Client: A glutamate sits on a loop of this target, a negative charge amid leucine and methionine side chains. The protein is thiol-disulfide oxidoreductase D from Bacteroidota, or possibly one domain of it.

The target sequence: MALRPKVSNADHSQGNQQADLTIVEYGDYQCPHCAAAHGVLKPMMAELGEQIRFVFRNFPLSEMHPYARPAARAAEAASRQGKFWEMHDRIYEHQDALSTRLLSDLAEQLGVDMEKFRSDLEDEGIEEKIDADFESGMMSGVNGTPTFFVNGQKFDGGAEDLVRMLNENRI

The starting 71-residue minibinder: LKVTKELLKLMKKFLKAKDKAGDDEYLYMSSGDYHLSAYRNTVRLYYEDPHMSYIDVMNREEFKELIKENE

Backbone model:
């Protein structure tokens, strides 16, 4: 199943915007498998990030994970102050203690303007962004988290399989 | 998706509740790692395996067929 929509400036990306390899992850901040994937992918990005454009899209499984959407809102609110990836990482690093209080504490520790952050958490534009990510996942054939796309094609494997594929291309 | 005895029991209980509910009534039930919700003609089933967390989206008729196929 091909990725829909294609990656655009509306997406959160890290690594190298000009890389030949684009990886998109559909993820859920309360999904334990996504936290495990994050632990594998973060060292990969530290080593190989110049060869990768890495994109994260929200796919909150809200009925199963009551803090997935609150966490997604917190990351999106932090993005409005240039702190998306910092908040993204901190949320997964503290997944076992996830709560609205934790999300507020993490934002404060990152040094964002807390009045703006709290206002943005209630913004309909953030809800619309998260809904658009979820709908794009459904349209692209995502039915679970984490799901990866490599250059617009759904990847049949987990984060460890993805890292192995990338390491085989180093030499 | 593998429909276990536990999931089948939950699905049957959920269908019974849905058949009694009004169309605009939101319904939710869970058992273990299985979660079911419904609104109007849409049923969402959430479950896990060792590698992923899943959502299956189906209509009411498809849900009934899934139950019947696994009885």
């Amino acid at each position: 199943m091909a990725l829909r929509p294609k990656v655009s400036n509306a997406d959160h990306s890290q690594g190298n915007q000009q890389a030949d390899l684009t990886i998109v992850e559909y993820g859920d901040y309360q999904c334990p498998h996504c936290a495990a994937a994050h632990g594998v992918l973060k060292p990969m990005m530290a080593e190989l990030g110049e060869q990768i454009r890495f994109v994260f899209r929200n796919f909150p499984l809200s009925e199963m994970h009551p803090y997935a959407r609150p966490a997604a809102r917190a990351a999106e609110a932090a993005s409005r102050q240039g702190k998306f990836w910092e908040m993204h990482d901190r949320i997964y690093e503290h997944q076992d203690a996830l709560s609205t209080r934790l999300l507020s504490d993490l934002a404060e520790q990152l040094g964002v303007d807390m009045e703006k952050f709290r206002s943005d958490l209630e913004d309909e534009g953030i809800e619309e962004k998260i809904d658009a990510d979820f709908e794009s996942g459904m349209m692209s054939g995502v039915n679970g988290t984490p799901t990866f796309f490599v250059n617009g094609q759904k990847f049949d494997g987990g984060a460890e399989d993805l890292v192995r594929m990338l390491n085989e291309n180093r030499i | 998706l593998k429909v276990t005895k536990e999931l089948l029991k939950l699905m049957k209980k959920f269908l019974k509740a849905k058949d009694k509910a009004g169309d605009d009534e939101y319904l939710y039930m869970s058992s273990g790692d299985y979660h079911l919700s419904a609104y109007r003609n849409t049923v969402r089933l959430y479950y896990e395996d060792p590698h992923m967390s899943y959502i299956d989206v189906m209509n009411r008729e498809e849900f009934k067929e899934l139950i019947k196929e696994n009885e």

How do they meet?

Consultant: Every structure and binding effect here is inferred by computation, not observed. The binder's sheet covers that glutamate, Glu63, along with target Leu61 and Met64. On its fourth strand, Ser53 and Ile55 form backbone hydrogen bonds with target Thr145 and Asn143.

Client: What do the binder mutations Tyr46→Leu and His51→Gly do?

Consultant: The calculation is indifferent, so the starting design remains the incumbent. Leucine, on the third strand, touches target Leu61, Glu63 and Met64 as tyrosine does, suggesting the ring is dispensable. The loop glycine adds a backbone hydrogen bond to target His33, but binder Pro50 loses its own.

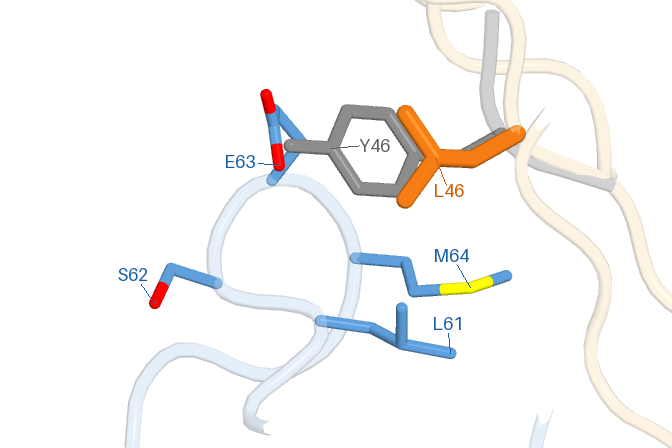
Tyr46→Leu, with the old side chain gray, the new one orange, and target Leu61, Ser62, Glu63 and Met64 blue. These views use one predicted model apiece and draw its polar contacts as dashes; the text goes by what most predictions agree on, which may be fewer bonds.

Client: And Tyr28→His with Tyr46→Leu?

Consultant: This candidate is favored by the calculation, and both mutations carry forward. His28, on the first strand, still rests against target Glu63, and Leu46 keeps tyrosine's partners. Binder Tyr26 loses its hydrogen bond to the glutamate, while binder His35 gains one to its backbone and Ser37 also bonds to it. Smaller side chains may let it settle against the sheet, though neither mutation earns sole credit.

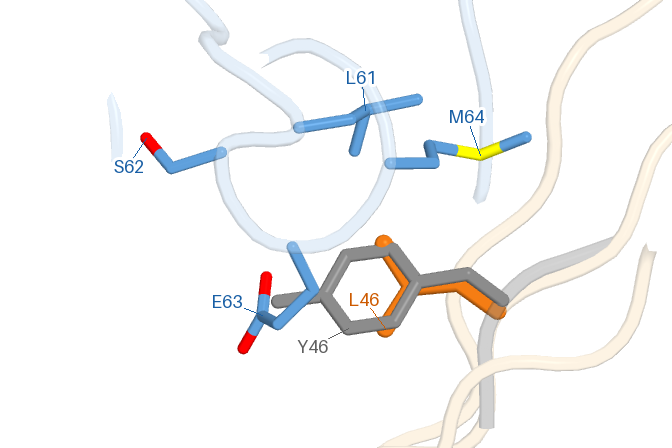
Tyr46→Leu beside target Leu61, Glu63 and Met64.

Client: What about Leu8→Arg and His51→Gly?

Consultant: Predicted affinity holds level, and the incumbent stays. Position 8, in the first helix, has no lasting target contact either way, and position 51 only grazes the target as histidine or glycine.

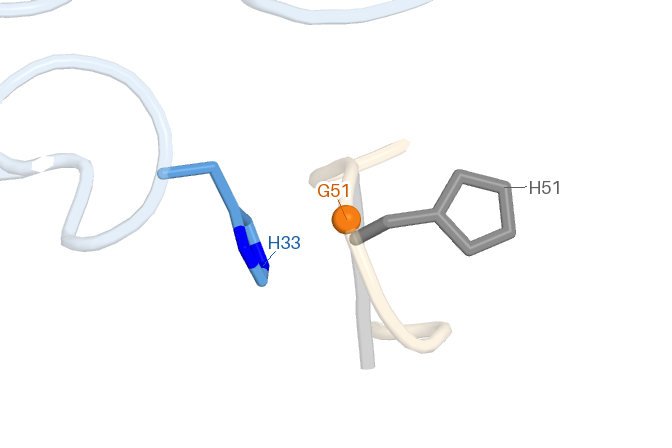
His51→Gly near target His33.

Client: Suppose His51→Gly comes with Tyr39→Arg.

Consultant: The calculation has no preference, so neither is kept. Position 39, on the second strand, makes no steady contact before or after, leaving the new charge without a partner on the target.

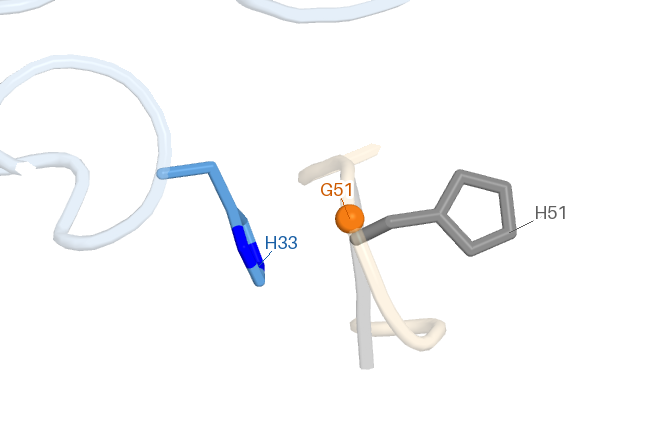
His51→Gly, shown with target His33.

Client: How about His28→Tyr and Ser53→Leu?

Consultant: They are strongly disfavored, and no reliable binding arrangement emerges. The first candidate accommodates Tyr28 alongside Leu46, so suspicion falls on Leu53. Serine's backbone bonds to target Thr145, and a bulky side chain might prevent so close an approach.

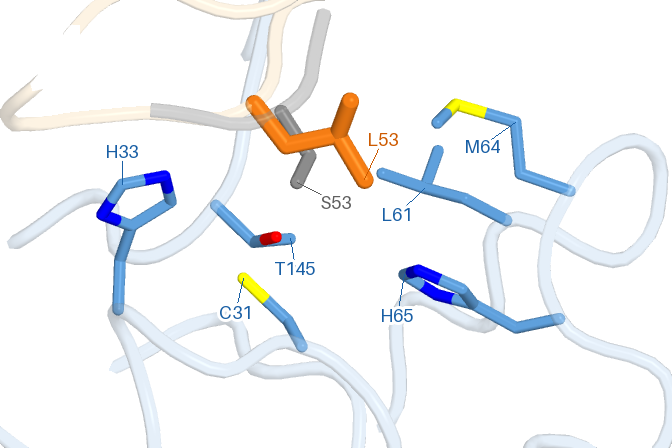
Ser53→Leu among target Cys31, His33, Met64 and Thr145.

Client: Arg44→Glu together with Ile55→Trp?

Consultant: That pair is expected to reduce affinity sharply. In the incumbent, third-strand Arg44 forms a salt bridge with target Glu63 and leans on Phe134, while binder Ile55 nestles against target Phe59, Leu61 and Asn143. Charge repulsion and crowding are both plausible, but the candidate cannot be placed confidently enough to tell.

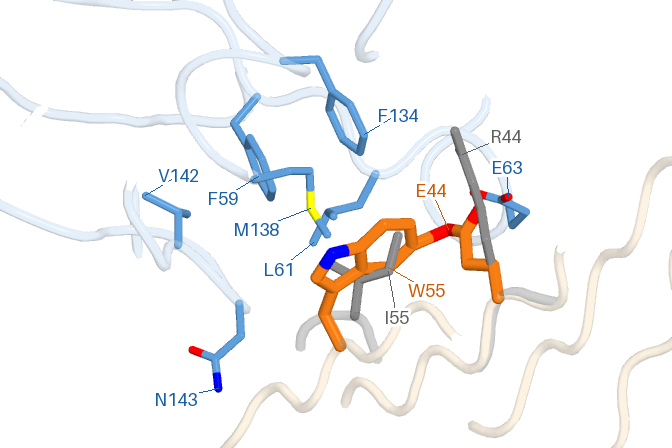
Ile55→Trp and Arg44→Glu, laid onto the incumbent's pose, with target Phe59, Leu61, Glu63 and Phe134.

Client: What happens with Tyr26→His and Asp49→His?

Consultant: The calculation heavily disfavors them and gives no dependable pose. Beforehand, Tyr26 only brushes target Glu63 from a loop, and Asp49 has a backbone hydrogen bond to target His33. Histidine could in principle keep that bond, so the contacts leave this loss unexplained.

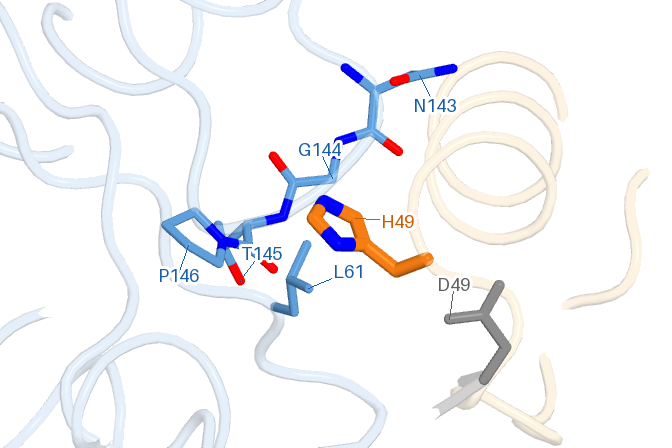
Asp49→His, laid onto the incumbent's pose, with target Asn143, Gly144, Thr145 and Pro146.

Client: And Ala21→Ile with Leu46→Gln?

Consultant: Expected affinity is about the same, and the incumbent stands. Loop position 21 stays out of steady contact. Glutamine retains leucine's packing, and its amide adds hydrogen bonds to target Glu63 and the Met64 backbone. However, binder Arg44 loses its salt bridge, so gains and losses may cancel.

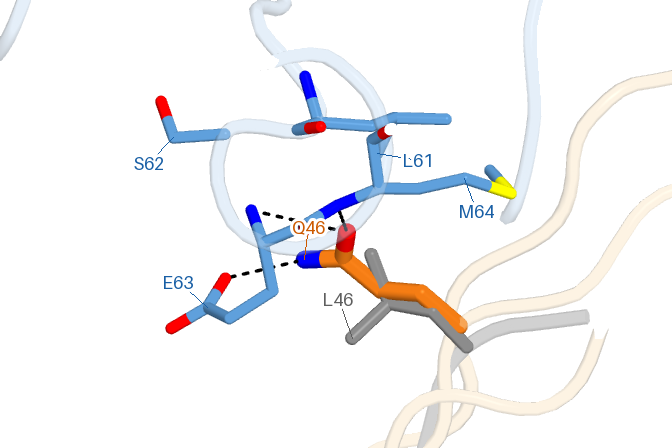
Leu46→Gln beside target Leu61, Glu63 and Met64.

Client: What of Arg44→Asp and Ser53→Thr?

Consultant: A large reduction in affinity is expected. The short, acidic aspartate loses arginine's contacts with target Glu63 and Phe134. Threonine keeps the backbone bond to target Thr145 and adds packing against Leu61 and Met64. Losing arginine seems the likelier cause, although threonine's extra bulk cannot be cleared.

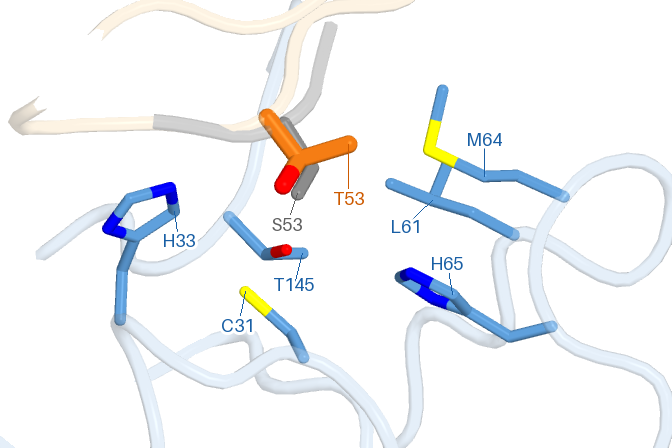
Ser53→Thr among target Cys31, Leu61, Met64 and Thr145.

Client: How do Arg44→Tyr and Ile55→Val fare?

Consultant: They are disfavored by a wide margin. Tyrosine replaces neither the salt bridge to target Glu63 nor the contact with Phe134. Valine, one carbon smaller than isoleucine, keeps the same partners and backbone bond. This again implicates the missing arginine without isolating it.

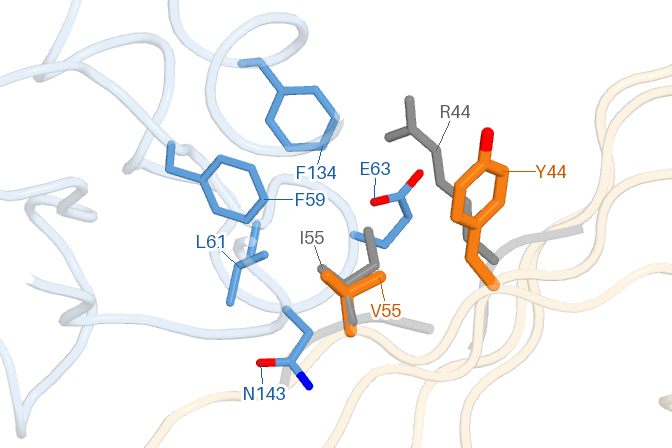
Ile55→Val and Arg44→Tyr with target Phe59, Glu63, Phe134 and Asn143.

Client: Leu46→Ile plus Ser53→Ala?

Consultant: The calculation rates this about even, so neither carries forward. Isoleucine lets go of target Leu61 but still meets Glu63 and Met64. Alanine preserves the backbone bond to target Thr145, suggesting that serine's hydroxyl is not essential.

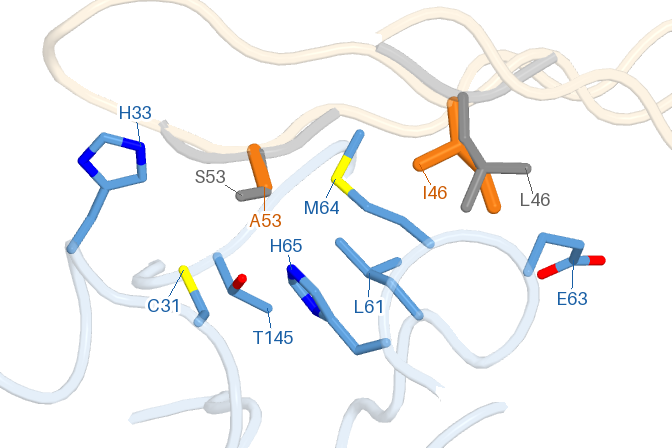
Ser53→Ala and Leu46→Ile with target Leu61, Glu63, Met64 and Thr145.

Client: What about Leu46→Phe and Glu65→Gln?

Consultant: Predicted affinity scarcely moves, leaving the incumbent in place. Phenylalanine covers the same target patch as leucine, another sign of a tolerant position. Binder position 65, in the second helix, has no stable contact in either form.

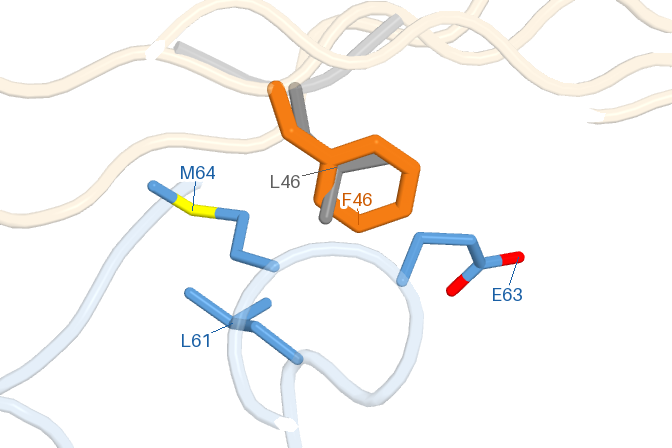
Leu46→Phe against target Leu61, Glu63 and Met64.

Client: And Leu46→Phe with Ser37→Glu?

Consultant: This pairing is strongly disfavored by the calculation. Ser37, on the second strand, hydrogen-bonds to target Glu63; glutamate instead puts one negative charge beside another, and binder Arg44's salt bridge disappears. Since Phe46 keeps its packing and is tolerated in the previous candidate, repulsion is the probable explanation.

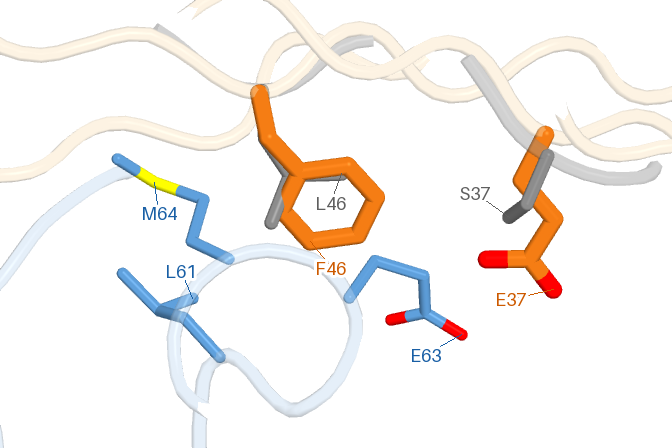
Leu46→Phe and Ser37→Glu beside target Leu61, Glu63 and Met64.

Client: Suppose Arg44→Tyr comes with Ser53→Met.

Consultant: They are expected to reduce affinity greatly, and the binder's placement becomes uncertain. Tyrosine lacks the charge that pairs with target Glu63, and methionine may crowd the backbone pairing at target Thr145. Either or both could be responsible.

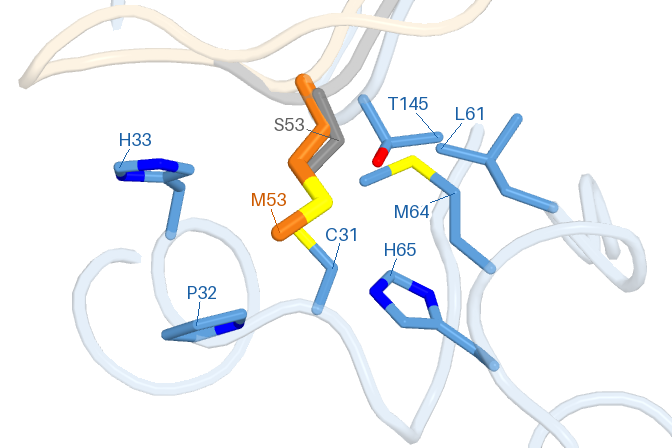
Ser53→Met among target Cys31, His33, Met64 and Thr145.

Client: What do Lys16→Glu and Tyr54→Met do?

Consultant: They are expected to enhance affinity, and this candidate becomes the incumbent. On the fourth strand, tyrosine only skims the target, whereas flexible methionine lies against target Asn143. Binder Glu48 also gains a hydrogen bond to target His65. Position 16, in the first helix, makes no steady contact, so Met54 is the more obvious contributor, though their effects are not separated.

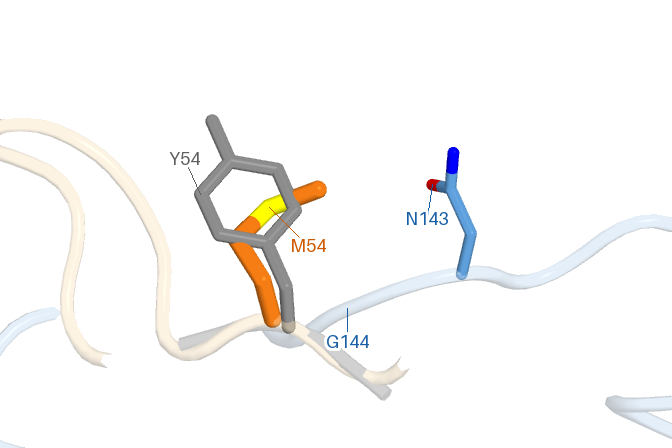
Tyr54→Met beside target Asn143 and Gly144.

Client: Which design comes out best overall?

Consultant: This incumbent, which the calculation favors over the start and which has a confidently predicted interface. It carries Lys16→Glu, Tyr28→His, Tyr46→Leu and Tyr54→Met.

Its sequence: LKVTKELLKLMKKFLEAKDKAGDDEYLHMSSGDYHLSAYRNTVRLLYEDPHMSMIDVMNREEFKELIKENE

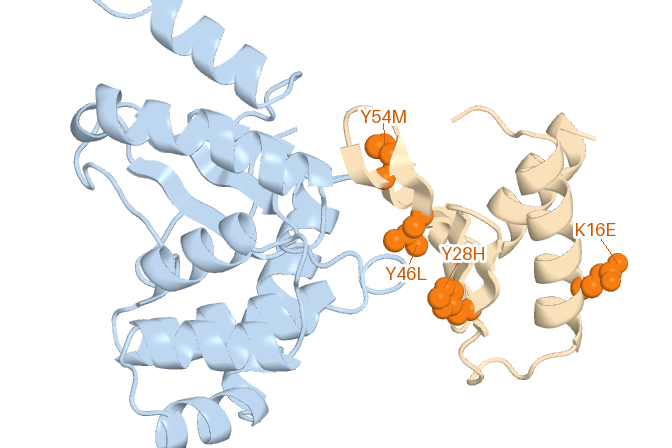
The whole final complex, with the target pale blue, the binder pale orange and the side chains that differ from the start as orange spheres.

Client: So what does this target want from a binder?

Consultant: The predictions favor surrounding target Glu63 with a positive charge from binder Arg44, hydrogen bonds from His35 and Ser37, and packing from His28. Binder position 46 covers the neighboring hydrophobic patch with leucine, though isoleucine, phenylalanine and glutamine appear acceptable.

They also favor a fourth strand paired with the target's backbone at Asn143 and Thr145. That strand carries a small serine or alanine at 53, methionine at 54, and aliphatic Ile55 and Val57, which meet target Phe59 and Met138 respectively. Binder Asp49, Pro50 and Met52 hold target His33 through backbone hydrogen bonds.

They disfavor candidates that replace Arg44, put an acid at 37, add bulk at 53 or 55, or combine histidines at 26 and 49, though each warning rests on paired mutations.